Researcher: The binder covers a mostly loop-built surface of Cu-Zn superoxide dismutase from Shimazuella.
The target is MKYSLLLAIFVASTTLVGCSDAAKSKEAVAQMMDSKGMNVGTIQLTESQDGVHMKMNVKNLPVGAHAFHIHTVGKCTAPDFKSAGPHFNPTDKEHGHLNPKGSHAGDLGNITVKSDGTFTLTKTIAGVTLEKGQKNSLFQTGGTAFVIHEKPDDEKSNPAGNAGSRIVCGVVK
The starting minibinder is QTDLERILRVISDVRNEAQIEQVTEAQLAAIRENLARELGLEPGVYEKSQLRDLIRALLPARGSPEAAEEAFDDFLDQN

Backbone model:
Amino acid sequence: MKYSLLLAIFVASTTLVGCSDAAKSKEAVAQMMDSKGMNVGTIQLTESQDGVHMKMNVKNLPVGAHAFHIHTVGKCTAPDFKSAGPHFNPTDKEHGHLNPKGSHAGDLGNITVKSDGTFTLTKTIAGVTLEKGQKNSLFQTGGTAFVIHEKPDDEKSNPAGNAGSRIVCGVVK
Amino acid sequence: QTDLERILRVISDVRNEAQIEQVTEAQLAAIRENLARELGLEPGVYEKSQLRDLIRALLPARGSPEAAEEAFDDFLDQN
């Protein structure tokens, strides 16, 4: 009685402790679409300790600076992408990193598209997660989408930084 | 009656920034419902700060139906 209880508990405890950390990265991808419904690249996402790692590769975009945001509905209906709803804003902040009352979690600043129509970036998006059941999750109820606008974000003006129309959209899946 | 017309009626007593900050929860809920219906979205996608931004966009324009429609469409397009 004393020997069987000690052996069973100790063996079961050690095997369960060793299993969890290396396999926990969550992943997602957004397939990016322009106003004509043409694929213009991808955003690859991986969960990390300090937010969500993003690898962005886009093509066939207009040259210059463009606002880059996360929107709060995972639906990309061309040509205007209004279906993606407002900026992702789980903390109920105002727009922009230069606004003292900002920013939206979805306020990702600007991208600068090169003269060949391409842009690439690797960065960590702070304040968001791919873990379901969180208010700041990119997989929250209704999903989320990445949106690129025609103009740059001024990073301070409500509601959206004077960024103009939505020209690219991709649902986080 | 359009969603914009209903929103304009809800904020008919709002005249300035101080009054935007004092908009009641019942008024915000009514604005949220009409705004989300306009796009076929769930009301919960709009946070309070975004609803107040809509009110700010509409205040200078509400004396003209055409100006109010332009301000509303611009808000929906950008935000």
């Amino acid at each position: 009685m004393k020997y069987s209880l000690l052996l069973a508990i100790f063996v079961a405890s050690t095997t369960l402790v060793g299993c969890s950390d290396a396999a926990k990265s969550k992943e997602a991808v957004a397939q990016m679409m322009d106003s004509k419904g043409m694929n213009v690249g991808t955003i690859q996402l991986t969960e990390s300790q300090d937010g969500v790692h993003m690898k962005m590769n886009v093509k066939n975009l207009p040259v210059g600076a463009h606002a880059f945001h996360i929107h709060t509905v995972g639906k990309c209906t061309a040509p205007d992408f209004k279906s993606a709803g407002p900026h992702f804003n789980p903390t109920d902040k105002e727009h922009g990193h230069l606004n003292p009352k900002g920013s939206h979690a979805g306020d990702l600043g600007n991208i600068t598209v090169k003269s060949d129509g391409t842009f690439t970036l690797t960065k960590t998006i702070a304040g968001v997660t791919l873990e379901k059941g969180q208010k700041n999750s990119l997989f929250q109820t209704g999903g989320t989408a990445f949106v690129i606008h025609e103009k740059p974000d001024d990073e301070k003006s409500n509601p959206a930084g004077n960024a103009g129309s939505r020209i690219v959209c991709g649902v986080v899946k | 009656q359009t969603d914009l017309e209903r929103i304009l009626r809800v904020i008919s007593d709002v005249r300035n920034e101080a009054q935007i900050e004092q908009v009641t929860e019942a008024q915000l809920a009514a604005i949220r419902e009409n705004l989300a219906r306009e796009l076929g979205l769930e009301p919960g996608v709009y946070e309070k700060s975004q609803l107040r931004d809509l009110i700010r966009a509409l205040l200078p324009a509400r004396g003209s139906p055409e100006a109010a429609e332009e301000a509303f469409d611009d808000f929906l397009d950008q935000n």
What does that surface offer?

Modeller: Nonpolar footholds at the target's Val73, Pro86 and Pro159, a polar stretch from His87 to Glu94, and positive charges at Lys82 and Arg166. All structures and outcomes here are computed, with nothing measured experimentally. Each variant is compared with the incumbent, the best design so far.

Researcher: What does L39M+D77E+N79H do? The binder's Leu39 and Asp77 lie against target Lys82, Asp77 also hydrogen-bonds to Ser165 and Arg166, and Asn79 contacts Pro159 and Arg166.

Modeller: Predicted binding is much weaker, with no reliable placement of the binder. The larger replacements may crowd this region, but none can be blamed individually.

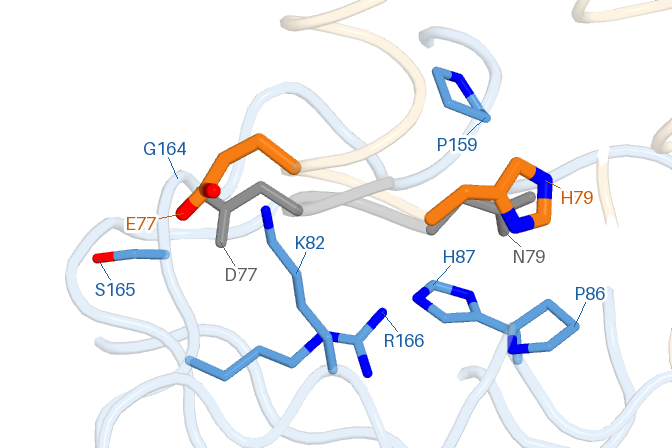
N79H and D77E near target Lys82, Pro159 and Arg166, with old side chains gray, new ones orange and target residues blue. Throughout, dashed lines are the polar contacts of just the one model drawn; a bond that most other predictions lack is treated as absent in the text.

Researcher: And K48R+Q50L? The backbone of binder Lys48 hydrogen-bonds to target Asp92, while Gln50 bonds to the His87 backbone and touches Asn89.

Modeller: The modelled interface deteriorates sharply, and docking becomes uncertain. Leucine has no polar side-chain group to offer His87, which may contribute.

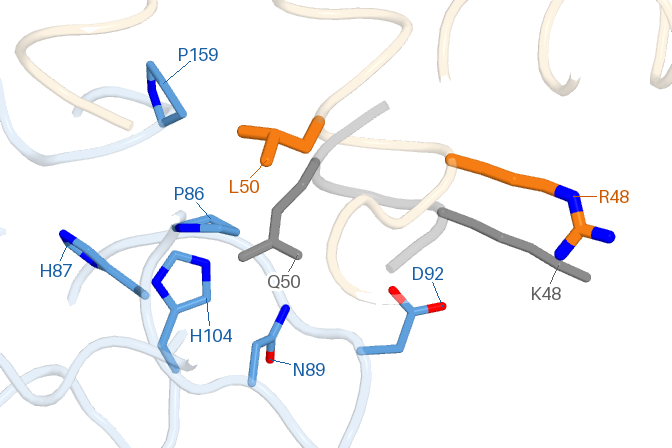
Q50L and K48R beside target His87, Asn89 and Asp92.

Researcher: S49H+Q50T changes that glutamine along with binder Ser49, which hydrogen-bonds to target Asn89, Asp92 and the Lys93 backbone.

Modeller: Predicted binding is far weaker, without a trustworthy pose. Histidine may be too bulky for serine's niche, and threonine too short to replace glutamine.

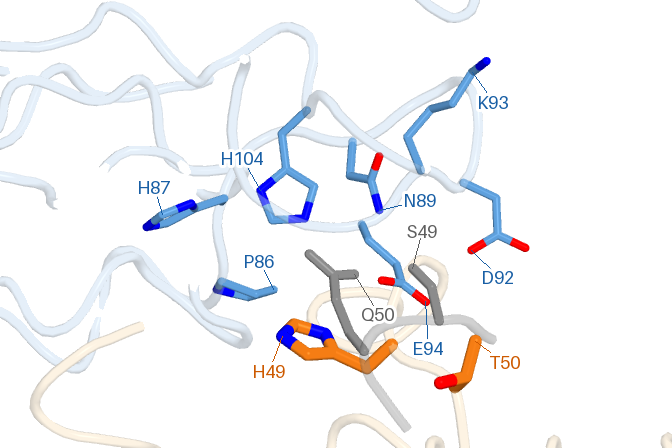
S49H and Q50T laid onto the earlier pose, near target His87, Asn89 and Asp92.

Researcher: What about I31V+D77S? Binder Ile31, in helix 3, has no persistent target contact, while Asp77 meets target Lys82, Ser165 and Arg166.

Modeller: The modelled interface improves, making this the incumbent. Ser77 gives up the other contacts but keeps the backbone hydrogen bond to Arg166, so the carboxylate appears dispensable. Val31 stays off the target, and binder Glu47 gains a salt bridge to target Lys135. Either substitution could be responsible.

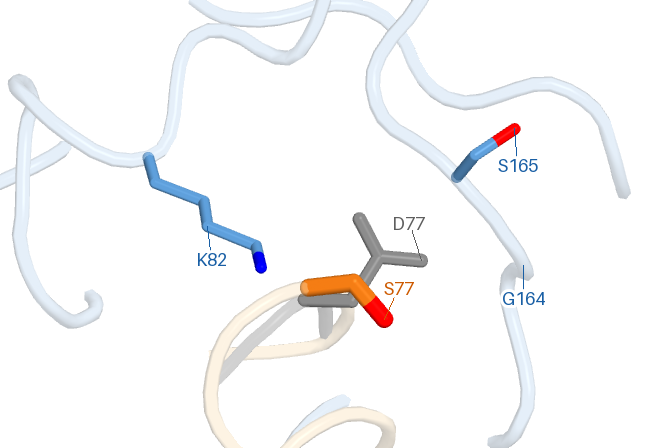
D77S near target Lys82, Gly164 and Ser165.

Researcher: L41Q+V45I alters a binder loop, where Leu41 rests on target Val73, and Val45 on Thr72, Val73 and Pro86.

Modeller: Predicted binding is much weaker, and no dependable pose emerges. Glutamine brings polarity to a nonpolar contact, and even isoleucine's extra carbon might fit poorly.

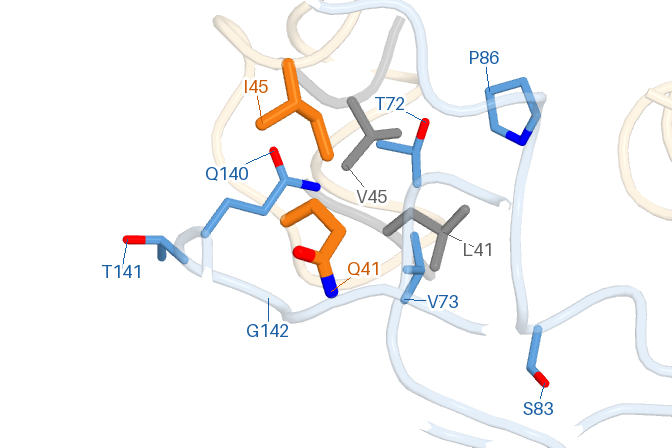
V45I and L41Q near target Thr72, Val73 and Pro86.

Researcher: How does Y46W+K48N+Q50N fare? Binder Tyr46 leans on target Pro86, Lys48 bonds to Asp92, and Gln50 now contacts Pro86, His87 and Asn89.

Modeller: The modelled interface deteriorates badly, and the binder shifts. Trp46 touches Gly85 and Pro86, and Asn50 keeps the His87 bond, but Asn48 loses hold of the target. Binder Leu41 leaves Val73, and Val45 leaves Thr72 and Pro86. That lost packing may outweigh the new contacts.

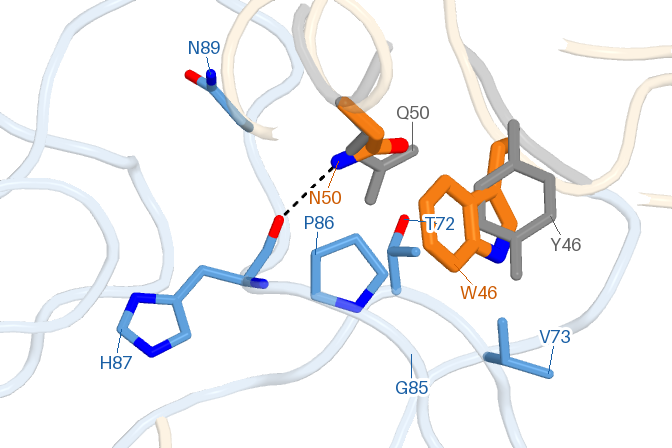
Q50N and Y46W near target Gly85, Pro86 and His87, with the old binder laid onto the new pose.

Researcher: Q50S+D53Q pairs the same glutamine with its helix 4 neighbour Asp53, which sits against target Asn158 and Pro159.

Modeller: Predicted binding is far weaker, with the placement unresolved. Serine probably cannot span glutamine's contacts, though the change at 53 could also matter.

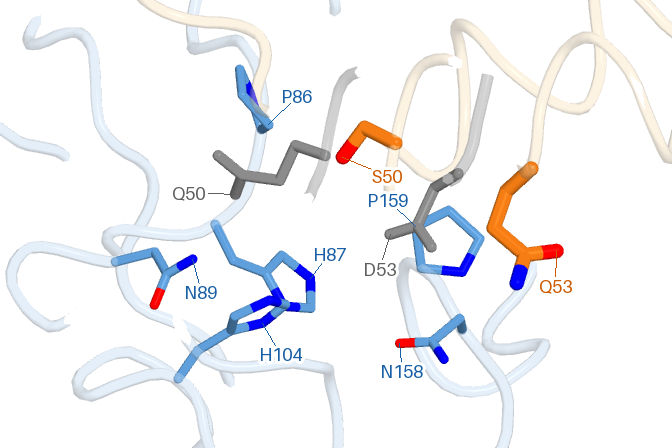
Q50S and D53Q near target His87, Asn158 and Pro159.

Researcher: And L41K+N79Q? Binder Leu41 covers target Val73, and the terminal Asn79 touches Pro159 and bonds to Arg166 through its backbone.

Modeller: The modelled interface deteriorates severely, leaving no credible pose. As with glutamine earlier, a polar group at 41 may suit valine poorly, but neither variant tests that alone.

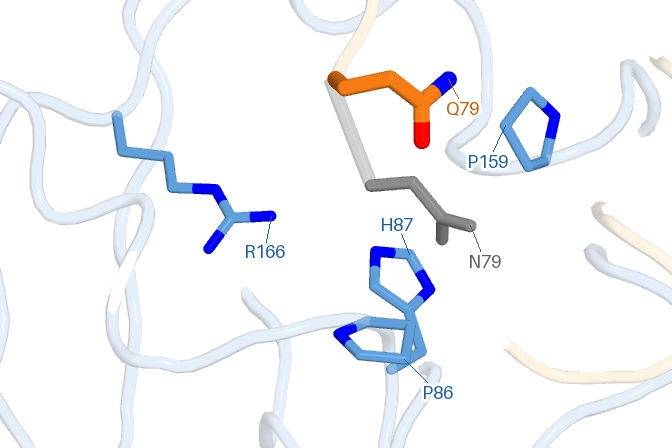
N79Q near target Pro159 and Arg166.

Researcher: Consider V45F+E47R+D73M. Binder Val45 sits on target Thr72, Val73 and Pro86. Glu47 touches Asn89 and the like-charged Asp92 and pairs with Lys135, while Asp73 only grazes Lys82.

Modeller: Predicted binding is much weaker, and the binder finds no settled position. Phenylalanine may overfill valine's space, although three simultaneous changes leave the cause open.

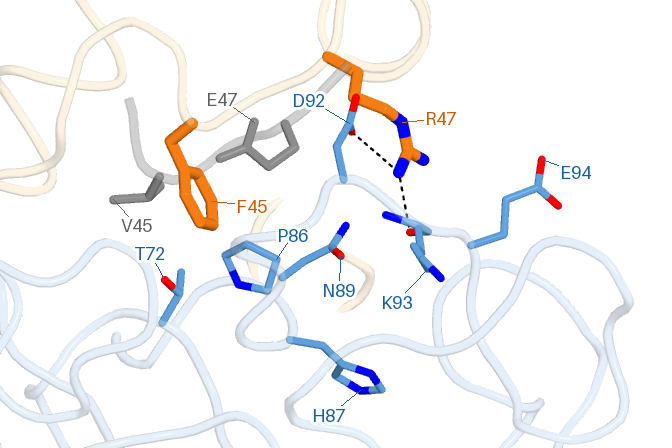
V45F and E47R near target Thr72, Pro86, Asn89 and Asp92.

Researcher: What of E47L+K48R, replacing that glutamate and the binder lysine whose backbone bonds to target Asp92?

Modeller: The modelled interface deteriorates greatly. Leu47 still touches Asn89 and Asp92 but cannot pair with Lys135, and Arg48 loses the backbone bond. Binder Val45 also leaves Pro86, and Gln50 leaves Asn89. Removing a repulsion apparently fails to offset this loosening.

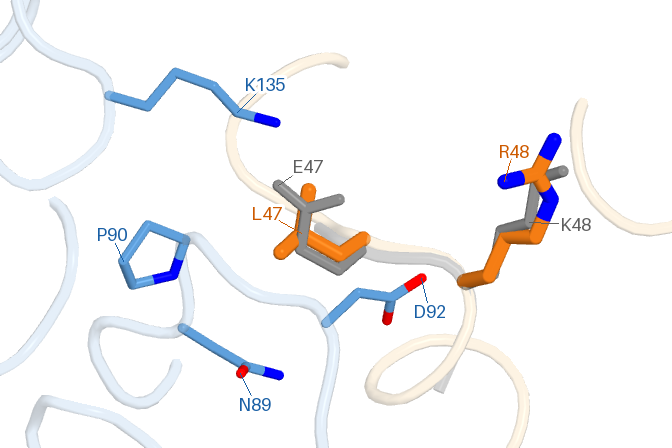
E47L and K48R near target Asn89, Asp92 and Lys135.

Researcher: L51A+E70Q changes binder residues in helices 4 and 5, neither in regular contact with the target.

Modeller: Predicted binding is stronger, and both substitutions are carried forward. Neither new residue engages the target, and binder Glu47 loses its bridge to Lys135, so the contacts do not explain the gain.

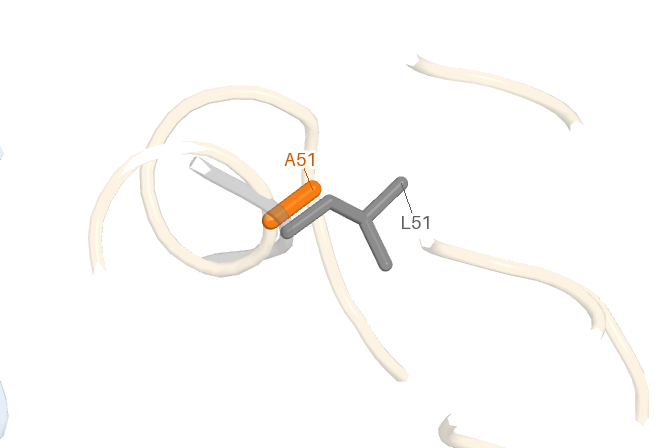
L51A, with no target residue close enough to draw.

Researcher: What about E47K+P60A? Binder Glu47 still lies against target Asn89 and Asp92, while Pro60 makes no lasting contact.

Modeller: Predicted binding is essentially unchanged, so the incumbent stays. Lys47 adds a contact with target Pro90, and Ala60 makes none. Reversing the charge beside Asp92 seems insufficient, unless the alanine masks a benefit.

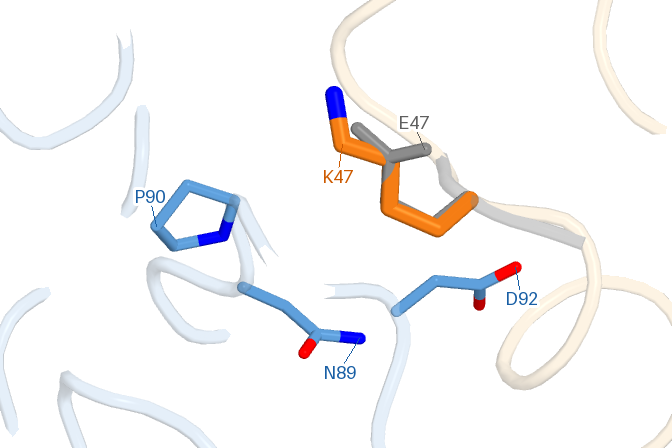
E47K beside target Asn89, Pro90 and Asp92.

Researcher: How does K48R+Q50L behave on this incumbent? Binder Lys48 still bonds to target Asp92, and Gln50 contacts Pro86, His87 and Asn89.

Modeller: Again the modelled interface deteriorates sharply, with no reliable docking. The intervening substitutions do not rescue the pair, plausibly because the same hydrogen bonds are at stake.

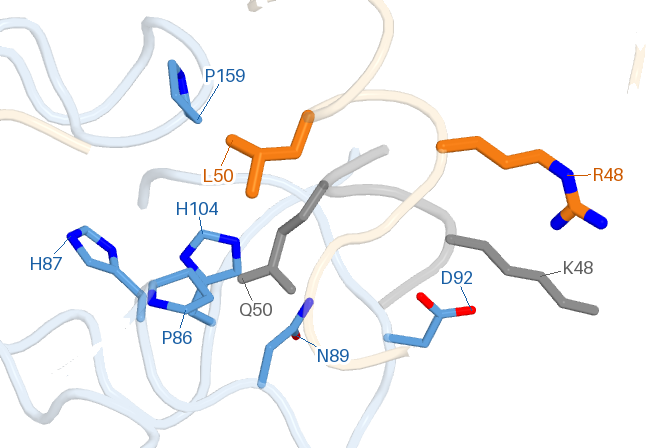
Q50L and K48R near target Pro86, His87 and Asp92.

Researcher: And Y46E+L76E+Q78M? Binder Tyr46 rests on target Pro86, Leu76 brushes Lys82, and Gln78 touches Gly164.

Modeller: Predicted binding is far weaker, and the pose is uncertain. Glutamate would be a poor substitute for an aromatic ring against proline, though the helix 5 changes may contribute.

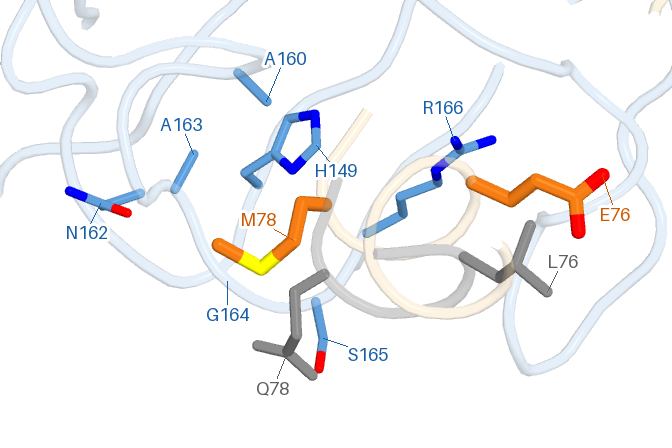
Q78M and L76E near target Gly164, Ser165 and Arg166.

Researcher: In Q27R+E47R+L54A, binder Gln27 and Leu54 have no steady partners on the target, while Glu47 adjoins Asn89 and Asp92.

Modeller: The modelled interface improves, giving a new incumbent. Arg47 hydrogen-bonds to the target's Asn89 backbone and lies along Pro90 and Asp92, while Arg27 and Ala54 stay clear. Binder Asp73 regains a salt bridge with Lys82, and Ser77 its backbone bond to Arg166. Arginine's hydrogen bond, which lysine lacked, may help, but its effect is not isolated. Its earlier poor showing may reflect the accompanying V45F or D73M.

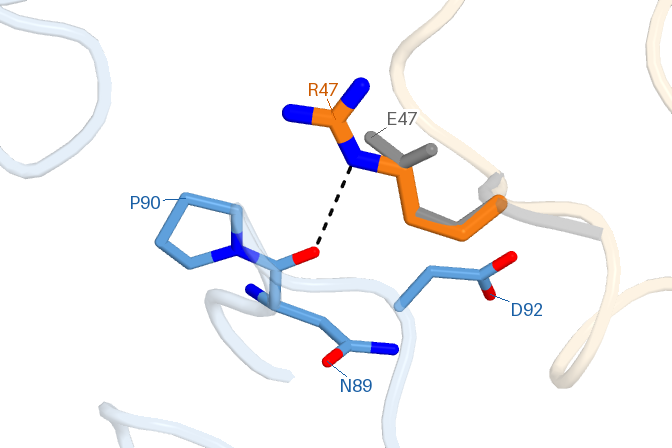
E47R beside target Asn89, Pro90 and Asp92.

Researcher: What does Y46W+S77M do? Binder Tyr46 contacts target Pro86, and Ser77 touches Lys82 and bonds to Arg166.

Modeller: Predicted binding is much weaker, with no convincing placement. Both side chains grow, so crowding at either site is plausible.

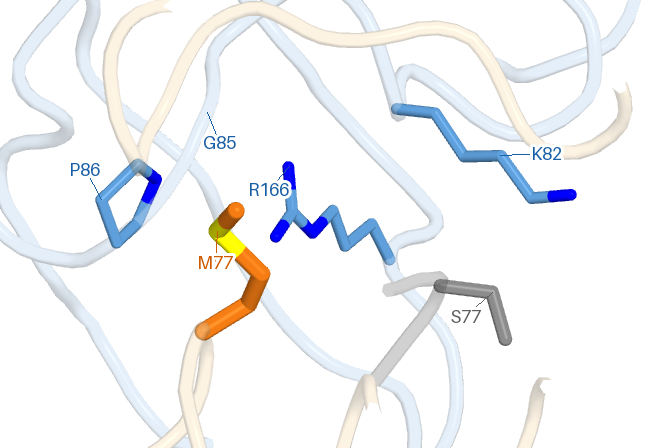
S77M laid onto the earlier pose, near target Lys82, Pro86 and Arg166.

Researcher: Which design is best overall?

Modeller: The one carrying Q27R+I31V+E47R+L51A+L54A+E70Q+D77S, whose predicted binding is far stronger than the start's, with a confidently modelled interface.
Its sequence is QTDLERILRVISDVRNEAQIEQVTEARLAAVRENLARELGLEPGVYRKSQARDAIRALLPARGSPEAAEQAFDDFLSQN

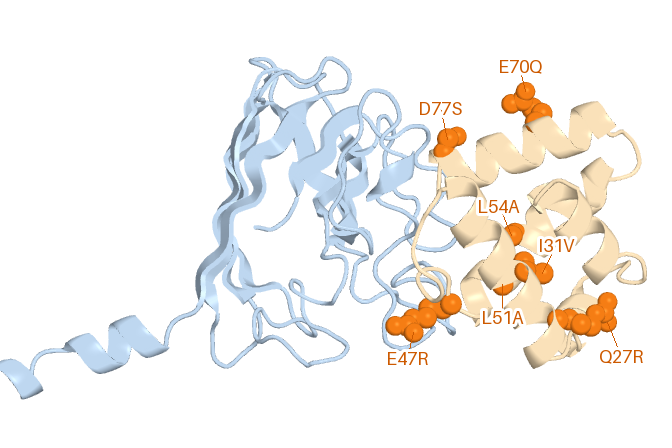
The final complex, with the target pale blue, the binder pale orange and side chains that differ from the start as orange spheres.

Researcher: What does this target want from a binder?

Modeller: The predictions favor nonpolar Leu41 and compact Val45 against the target's Val73 region, with Tyr46 on Pro86. Along the polar loop they favor binder Arg47, Lys48, small Ser49 and Gln50, hydrogen-bonding to target His87, Asn89, Asp92 and Lys93. The best design also sets Leu39 and Asp73 against target Lys82, and Asp53, Phe75 and Asn79 against Pro159, while the backbones of Ser77 and Asn79 hold Arg166.

They argue against polar residues at binder position 41, extra bulk at 45, 46, 49, 77 or 79, and replacing Lys48 or Gln50. Positions away from the interface merit exploring too, since one gain came entirely from them. Every variant combined substitutions, so each single-position preference remains an inference.